# An antibody Fv against the FZ domain of Frizzled and smoothened-like protein Q

The starting design is an antibody Fv that rests mainly against two helical stretches of its target, the FZ domain of Frizzled and smoothened-like protein Q from *Dictyostelium discoideum*. Every structure here, and every gain, loss or tie, is a computational estimate rather than a measurement.

Target sequence: KLGGSCELIDSNSPCFSKLNYTNFYLQPGDSITQLNKNVSDIIRMLEFTTPECKPNAINIMCLKSYPKCETYNETLSNNTNIIFNLPSLPCNSICLKAETPCKIFIDNFIKDLSCNSNFSNGAPMFPINST

Starting design: VH: QVQLVQSGAEVKKPGASVKVSCKASGYTSTDYLIHWVRQAPGQGLEWVGWIDFGAGLTFYAQKFRGRVTMTRDTSISTAYMELSRLRSDDTAVYYCARAEMDRASGIGILDPWGRGTLVTVSS VL: QAVLTQPPSVSGAPGQRVTISCTGSSSNILADNHVHWYQQLPGTAPKLLIYEDNERASGVPDRFSGSKSGTSASLAITGLQAEDEADYYCQSLTENRFDLVFGGGTQLTVL

Here is the predicted structure of the unmutated complex.
């Protein structure tokens, strides 16, 4: 309702069992069913790509599409507490492993994947010190 | 058995757009690609791109990126190719052709082909 | 950019054997990817003849055969007939495995 939600990665996800966490951040208004379908359609295309690309693309695609959910509690100046969720962003080094061997795949199927790109607020999409 | 039926001939002026359709009949699966290939008069075959009919994902030849858009309507089993900012050298027969996605090599095997749609671009 | 090169024309008498070559501009195109062959009769759409280097499409007579060795592929037509007079195209995926490339085509004339 306010901000995104922490949702379970279940067996309907094409990334089920490929991630070391169980809950992902879902942006407000997004559909899990549509996300799962979109990711499944793209992952199906990986069956046709090169062996150098495939494992790296699966990894970054899953981390980007199902980012780990982090919950925060902040105290406002009026002593009101708010609880909100933010995604934990995938590491730059993981993105870089896919960038070169998967350039054609990325340019055509993974919109705006550039490992050194920023969000509109200037924050990096793939931070260097992410775990 | 499977047939690809294309829309009729088009005459366009330079700068306009054209949208050609390709209807698949006799096929119940959506797990295939539709390729578009053109042939200018007296010339060879030139690949334009493909659309994954089920997913709607597209892949375009570099020459046509920015000018071509491929779409489909699964409810009427029809794929479309739209080419914008037409020039006289876009005059060609535009074919659609099907490729199966049942194995890695299948996406490059074009069978069957439509009969083609002549697009003529002249002032 | 990837290119498949074919002779512009070949000819033969009825009953003879002809071959049409297809050579990649990069050895990786043909070494790593299959070659497919299409026949285009005058005024008609292309039709699949040979797929995956050497497999005949449904309804294609066994006098048509394909082969691939190293960076080169070949279409052979034995027992040449007048109805074989057509344009023939080789085709492959490029190195990225999502782009297609066609050869320039070969016009076969039956004398």
């Amino acid at each position: 309702k306010l901000g995104g939600s922490c949702e379970l990665i279940d067996s309907n996800s094409p990334c089920f069992s490929k991630l070391n966490y169980t809950n992902f951040y879902l942006q407000p208004g997004d559909s899990i069913t549509q996300l799962n379908k979109n990711v499944s359609d793209i992952i199906r295309m990986l069956e046709f790509t090169t062996p150098e690309c495939k494992p790296n693309a699966i990894n970054i695609m899953c981390l980007k599409s199902y980012p780990k959910c982090e919950t925060y509690n902040e105290t406002l100046s009026n002593n009101t507490n708010i609880i909100f969720n933010l995604p934990s962003l995938p590491c730059n080094s993981i993105c870089l492993k896919a960038e070169t061997p998967c350039k054609i795949f990325i340019d055509n199927f993974i919109k705006d994947l550039s490992c050194n790109s920023n969000f509109s607020n200037g924050a990096p999409m793939f931070p260097i010190n992410s775990t | 058995q499977v047939q690809l039926v294309q829309s009729g001939a088009e005459v366009k002026k330079p700068g306009a757009s054209v949208k050609v359709s390709c209807k698949a009949s006799g096929y119940t699966s959506t797990d295939y690609l539709i390729h578009w290939v053109r042939q200018a008069p007296g010339q060879g075959l030139e690949w334009v791109g493909w659309i994954d009919f089920g997913a709607g994902l597209t892949f375009y030849a570099q020459k046509f990126r920015g000018r071509v858009t491929m779409t489909r309507d699964t409810s009427i089993s029809t794929a479309y190719m739209e080419l914008s900012r037409l020039r006289s050298d876009d005059t060609a027969v535009y074919y659609c052709a099907r490729a199966e996605m049942d194995r890695a090599s299948g996406i490059g095997i074009l069978d069957p082909w439509g009969r083609g749609t002549l697009v003529t671009v002249s002032s | 950019q990837a290119v498949l090169t074919q002779p512009p024309s070949v000819s033969g008498a009825p009953g003879q054997r002809v071959t049409i070559s297809c050579t990649g501009s990069s050895s990786n195109i043909l070494a790593d990817n299959h070659v497919h062959w299409y026949q285009q009769l005058p005024g008609t759409a292309p039709k699949l003849l040979i797929y995956e280097d050497n497999e005949r499409a449904s309804g294609v007579p066994d006098r048509f055969s394909g082969s691939k060795s190293g960076t080169s592929a070949s279409l052979a037509i034995t027992g040449l007939q007048a109805e074989d007079e057509a344009d023939y195209y080789c085709q492959s995926l490029t190195e990225n495995r999502f782009d297609l490339v066609f050869g320039g085509g070969t016009q076969l004339t039956v004398l």

HC and LC mark the antibody's heavy and light chains, and residues without a prefix belong to the target. Numbering is sequential along each chain and follows no antibody convention.

One helical stretch presents Asp41, Ile42, Arg44, Met45 and Phe48, and the other Ile104, Phe105, Asn108 and Phe109. CDR-H2 spans both: HC Trp50 lies against Met45 and Phe109, HC Ala55 against Asp41, HC Leu57 against Asp41, Ile42 and Phe109, and HC Phe59 against Ile104, Asn108 and Phe109.

In CDR-H3, HC Met101 covers Arg44, Met45 and Phe48, while HC Ile107 also meets Phe48. CDR-L3 places LC Asn96 on Ile104 and LC Phe98 among Phe48, Thr49, Phe105 and Phe109. From CDR-H1, HC Asp31 forms a salt bridge with Arg44.

Each mutant is built from and compared with the current lead, initially this design.

## The hydrophobic face and its rim

HC D31E with HC F59Y seems to leave predicted affinity intact. The longer HC Glu31 keeps the salt bridge with Arg44, and HC Tyr59 covers Ile104, Asn108 and Phe109 as phenylalanine does. Preserving the charge and the aromatic ring apparently preserves their roles. Neither mutation is kept.

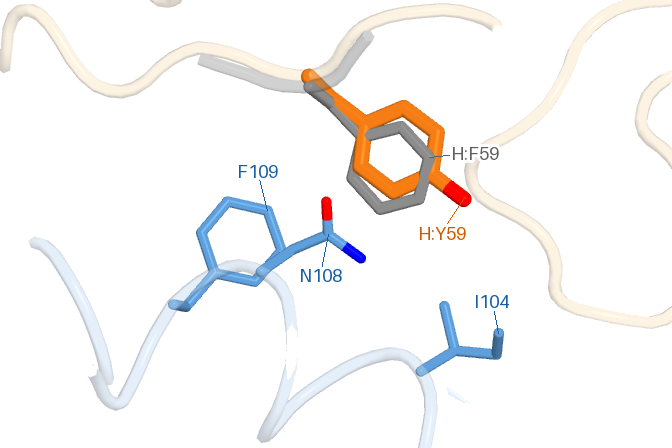
HC F59Y beside Ile104, Asn108 and Phe109, with the old side chain gray, the new one orange and target residues blue. Dashes in these pictures mark polar contacts in a single prediction; the description keeps to bonds found in a majority of the models.

The mutant combining HC W50R and HC M101W is predicted to be strongly affinity-lowering and is set aside. HC Arg50 only grazes Met45 and no longer covers Phe109. HC Trp101 retains methionine's packing partners but loses its backbone hydrogen bond to Arg44. Despite some new contacts elsewhere, HC Phe59 leaves Ile104 and Phe109, and LC Phe98 leaves Phe48. A charge on the hydrophobic face, added bulk, or both may unsettle the surrounding packing.

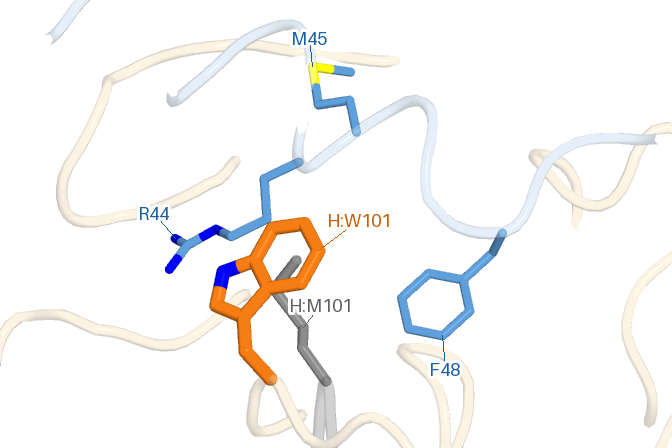
HC M101W beside Arg44, Met45 and Phe48.

With HC A104S and LC R97G in place, the binder is expected to match the current lead, which stays unchanged. Both original residues are peripheral: HC Ala104 brushes Glu47 and Phe48, and LC Arg97 skims Phe48 through Pro51. Serine makes no lasting contact, and glycine just reaches Phe48. Elsewhere, some packing on Met45 disappears, while HC Arg103 gains a hydrogen bond to the Glu47 backbone but approaches the similarly charged Lys54.

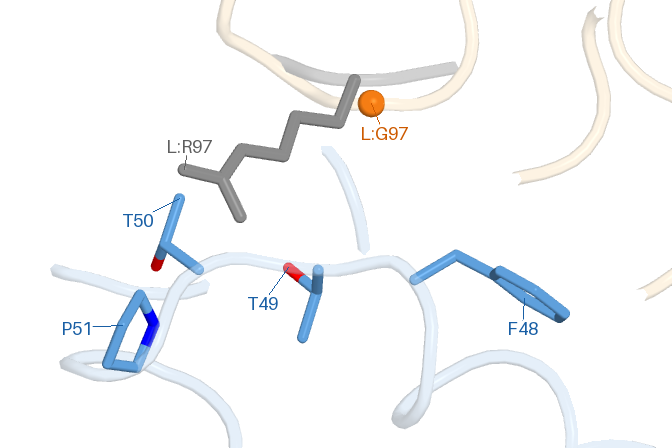
LC R97G beside Phe48, Thr49, Thr50 and Pro51.

For HC F59R with HC A104M, the computed verdict is a large loss, and the pair is dropped. HC Arg59 lies against Asn108 and hydrogen-bonds to it, but gives up Ile104 and Phe109. HC Met104 finds no steady partner. HC Met101 loses its backbone bond to Arg44, although HC Arg103 gains a salt bridge with Glu47. The new polar contacts probably cannot repay the loss of a ring on nonpolar surface.

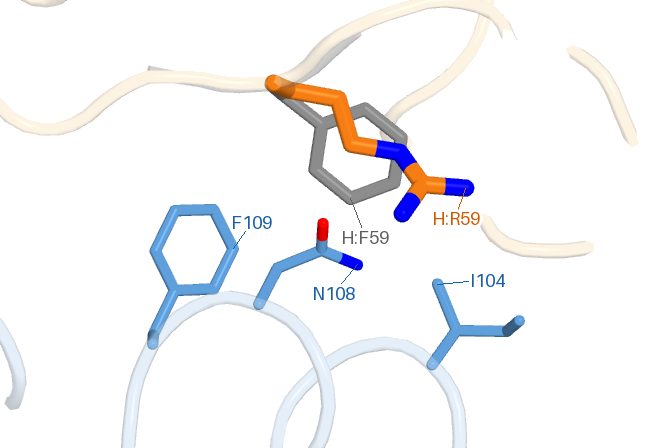
HC F59R beside Ile104, Asn108 and Phe109.

HC L57D with HC M101N seems to diminish predicted affinity sharply and is not retained. The mutant cannot be placed reliably on the target, so its contacts cannot be interpreted. Both mutations replace well-packed hydrophobic side chains with polar ones, and in the original arrangement HC Asp57 would face the negative Asp41. Either change could be responsible.

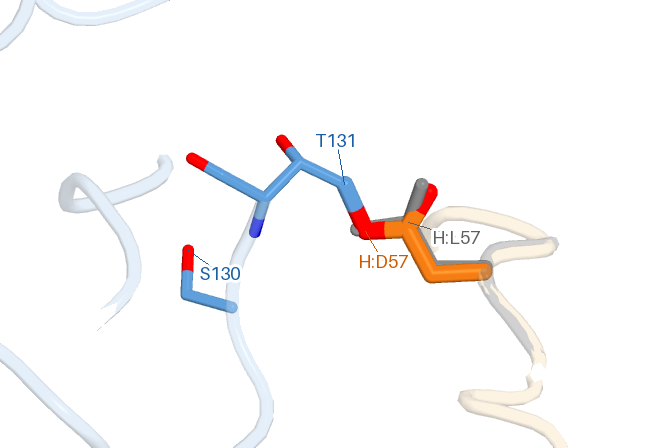
HC L57D, with the old binder laid onto the new pose and target Ser130 and Thr131 drawn.

## Around Phe48

The mutant carrying HC D31W and HC A104Y is modelled as affinity-preserving. HC Trp31 trades the salt bridge for packing against Arg44 and Phe48, while HC Tyr104 makes no stable contact. LC Arg97 settles onto Thr50, but HC Met101 disengages from Arg44 and HC Leu57 from Asp41. The salt bridge thus appears replaceable, perhaps because tryptophan offers a broad surface in return. The current lead stands.

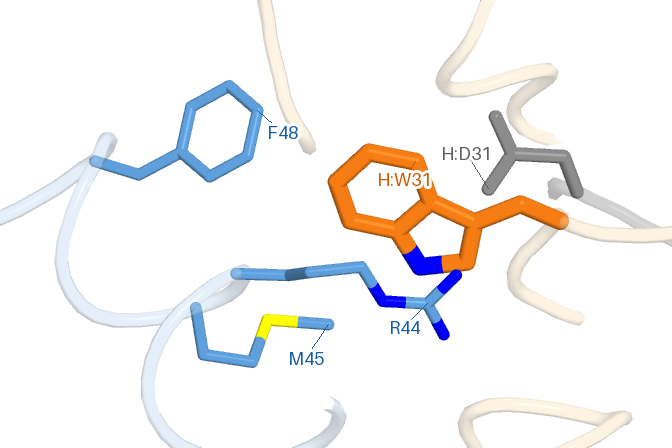
HC D31W beside Arg44, Met45 and Phe48.

With HC A104I and LC R97Y in place, the binder is predicted to underperform the current lead, so neither is kept. Both new side chains press against Phe48, which their predecessors only brush. HC Met101, however, loses Phe48 and its backbone bond to Arg44, which now pairs with HC Asp52, and HC Trp50 loses Met45. The newcomers may be displacing useful packing instead of adding to it.

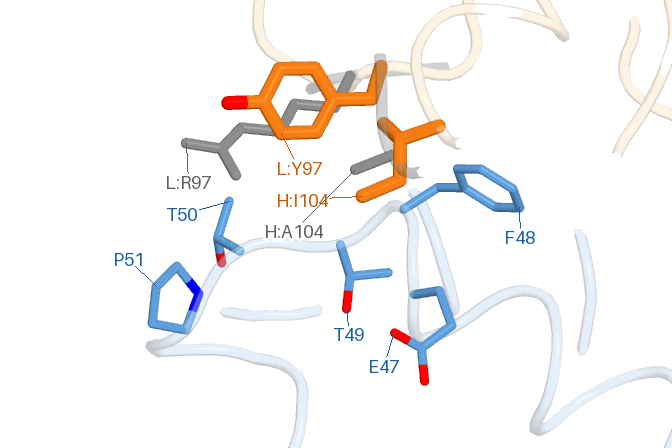
LC R97Y and HC A104I beside the target stretch from Glu47 to Pro51.

For HC M101Y with LC F98M, the computed verdict is a loss, and the current lead is unchanged. HC Tyr101 still covers Arg44, Met45 and Phe48 but lacks the backbone hydrogen bond. LC Met98 holds Phe48 and Phe109 while releasing Thr49 and Phe105. New contacts, HC Asp52 with Arg44 and LC Arg97 with Phe48, evidently do not compensate. A flexible methionine may fit the aromatic cluster less well than a ring, though the two mutations are not separated.

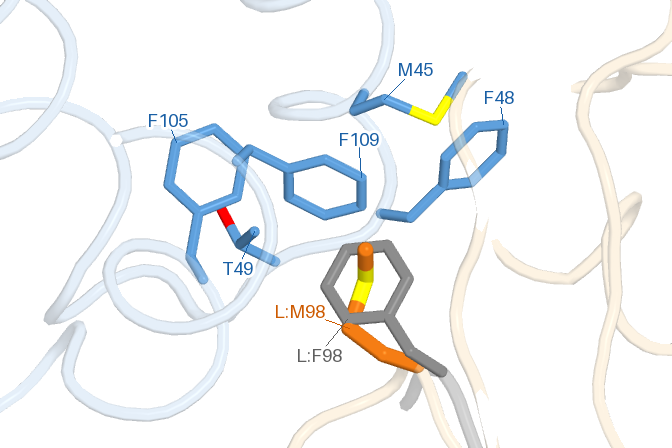
LC F98M among Met45, Phe48, Thr49, Phe105 and Phe109.

## The helix at Asp41 and Arg44

HC G54R with HC L57F seems to enhance predicted affinity. Where HC Gly54 merely grazes Lys37, arginine forms a salt bridge with Asp41 and lies along Arg44 despite their like charges. HC Phe57 keeps leucine's partners, Asp41, Ile42 and Phe109, and adds Met45. Arg44 gains a salt bridge with HC Asp52 and loses the backbone bond from HC Met101. Charge pairing and fuller hydrophobic coverage may both contribute. This mutant becomes the current lead.

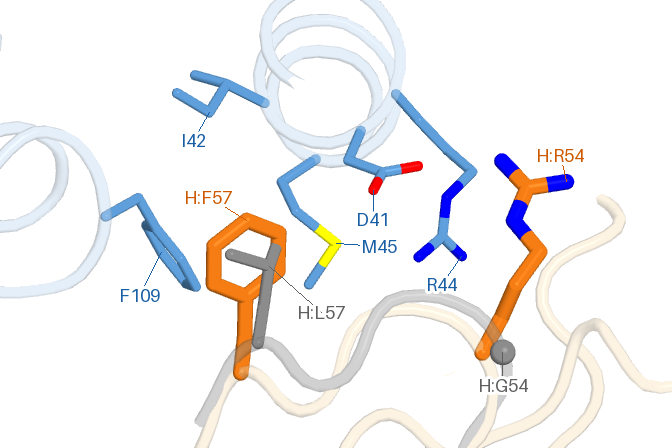
HC L57F and HC G54R beside Asp41, Ile42, Arg44, Met45 and Phe109.

The mutant adding HC D52W and HC I107L is computed to be affinity-enhancing. HC Trp52 exchanges the salt bridge with Arg44 for packing across Asp41, Arg44 and Met45, while HC Leu107 meets Phe48 as isoleucine does. HC Met101 recovers its backbone bond but leaves Met45, and HC Arg54 stops packing against Arg44. An indole can cover both methionine and the nonpolar stems of charged residues, a plausible benefit, although the leucine may also help. Both mutations enter the current lead.

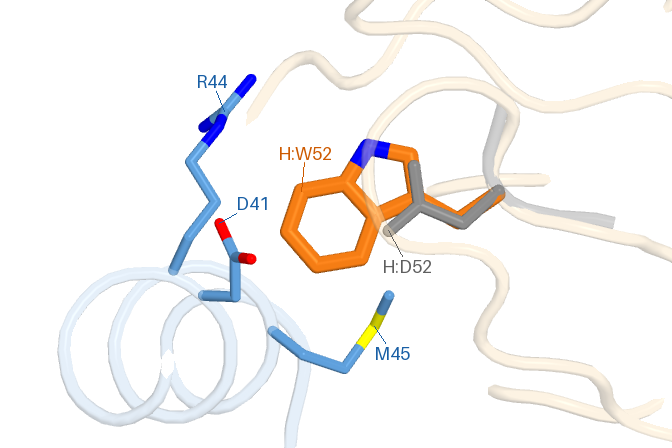
HC D52W beside Asp41, Arg44 and Met45.

With HC W52D and HC D102T in place, the binder is expected to fall behind the current lead and is discarded. The restored HC Asp52 pairs with Arg44 and touches Met45 but does not cover Asp41. HC Thr102 loses only a glancing contact with Phe48. Among other shifts, HC Met101 moves off Arg44 onto Met45, and HC Phe59 leaves Phe109. The reversal supports the inference that broad packing suits this spot better than a salt bridge.

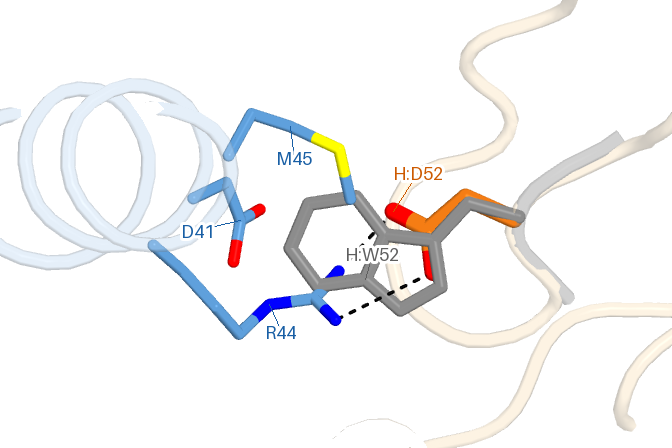
HC W52D beside Asp41, Arg44 and Met45.

## The second helix and the CDR-H3 flank

For HC F59E with LC N96F, the predicted verdict is a heavy loss, and neither is retained. Both original residues rest on Ile104, with HC Phe59 also covering Asn108 and Phe109. No dependable pose emerges for the mutant, so new contacts offer no explanation. The result fits the idea that a charge suits HC position 59 poorly, but the bulkier LC Phe96 could also interfere.

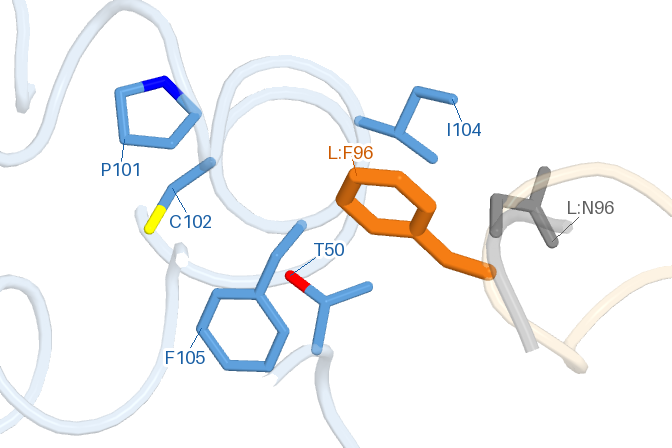
LC N96F with target Thr50, Pro101, Cys102, Ile104 and Phe105.

HC R103G with HC A104G seems to leave computed affinity about the same. HC Arg103 lies against Glu47 in the current lead, HC Ala104 has no regular partner, and neither glycine holds on to the target. Elsewhere, HC Asp102 pairs with Arg44, and HC Arg65 approaches the positive Lys111. The two removed side chains appear dispensable, but the mutations are not carried forward.

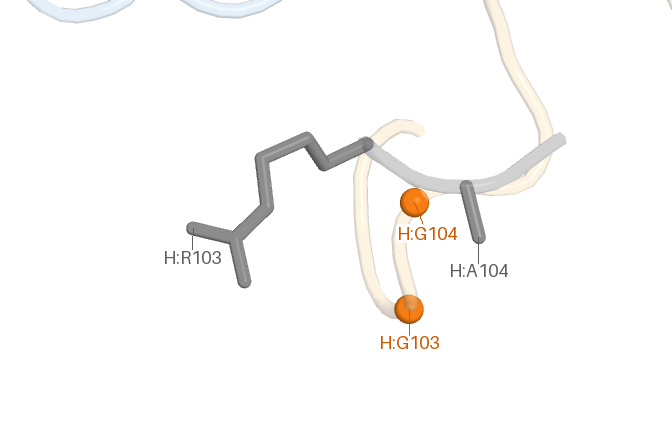
HC R103G and HC A104G, with the old binder laid onto the new pose and no target residue near enough to draw.

The mutant bearing HC F57L and HC L107R is modelled as strongly affinity-lowering and is dropped. HC Leu57 keeps Asp41 and Phe109 but loses Ile42 and Met45. HC Arg107 still meets Phe48 and hydrogen-bonds to the Arg44 backbone, yet brings its charge close to that arginine. Both HC Met101 and LC Phe98 lose Phe48, which HC Arg103 now contacts. Reduced packing and electrostatic repulsion may compound each other.

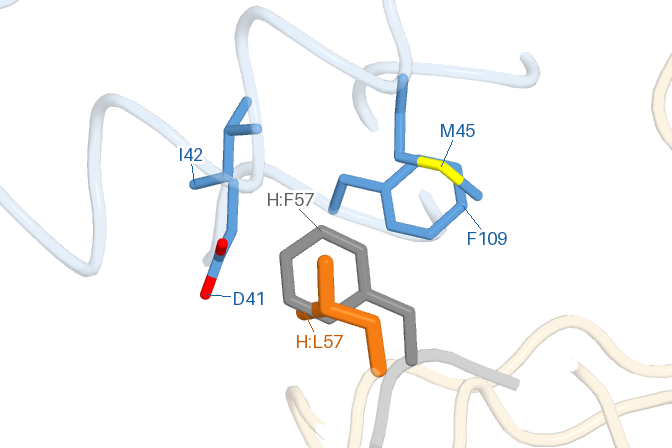
HC F57L beside Asp41, Ile42, Met45 and Phe109.

With HC F53I and HC D102T in place, the binder is predicted to outperform the current lead slightly, and both are kept. Neither HC Phe53 nor its replacement engages the target consistently, and HC Thr102 gives up aspartate's faint touch on Phe48. HC Arg54 regains its packing against Arg44, while HC Arg103 leaves Glu47. These contacts do not clearly explain the small gain. The tolerance of HC D102T here does suggest that HC W52D drives the loss when those two are paired.

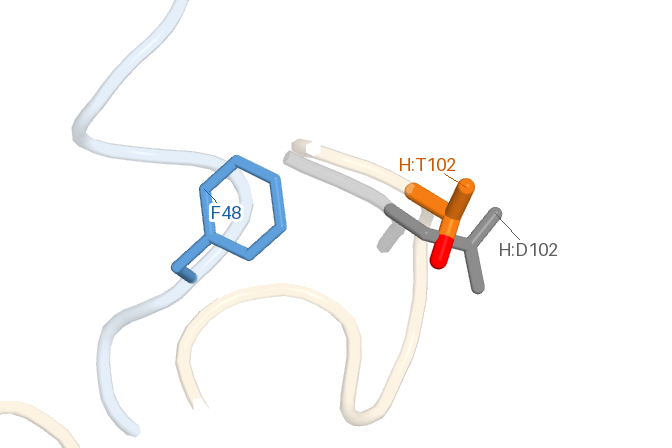
HC D102T shown with Phe48.

## What the target asks of a binder

The best design overall carries HC D52W, F53I, G54R, L57F, D102T and I107L, with LC unchanged. It is predicted to bind far better than the starting design, and its interface is modelled with confidence.

Final design: VH: QVQLVQSGAEVKKPGASVKVSCKASGYTSTDYLIHWVRQAPGQGLEWVGWIWIRAGFTFYAQKFRGRVTMTRDTSISTAYMELSRLRSDDTAVYYCARAEMTRASGLGILDPWGRGTLVTVSS VL: QAVLTQPPSVSGAPGQRVTISCTGSSSNILADNHVHWYQQLPGTAPKLLIYEDNERASGVPDRFSGSKSGTSASLAITGLQAEDEADYYCQSLTENRFDLVFGGGTQLTVL

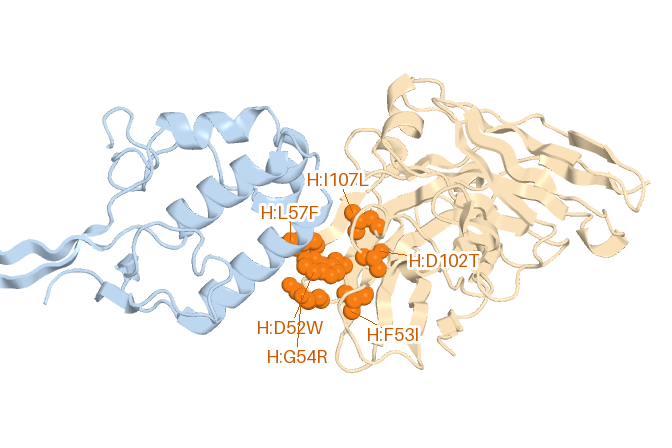
The whole final complex, with the target pale blue, the binder pale orange and side chains that differ from the start as orange spheres.

The predictions favor broad aromatic coverage of the two helical stretches. HC Trp52 and HC Phe57 cover the region of Asp41 and Met45, HC Trp50 joins Met45 to Phe109, HC Phe59 covers Ile104, Asn108 and Phe109, and LC Phe98 sits among the target's phenylalanines. Tyrosine also appears acceptable at HC position 59. Beside Phe48, the favored side chains are nonaromatic and hydrophobic: methionine at HC position 101 and leucine or isoleucine at HC position 107.

Charges are favored where they find a partner, as HC Arg54 does in Asp41 and HC Asp31 in Arg44. Even so, tryptophan appears to serve as well as aspartate at HC position 31 and better at HC position 52. HC positions 103 and 104 and LC position 97 seem to need little side chain at all.

The predictions disfavor charged residues at HC positions 50, 57, 59 and 107, the tested replacements of HC Met101 and LC Phe98, and crowding Phe48 from both chains at once. Because the mutations come in pairs, these preferences for single positions remain inferences.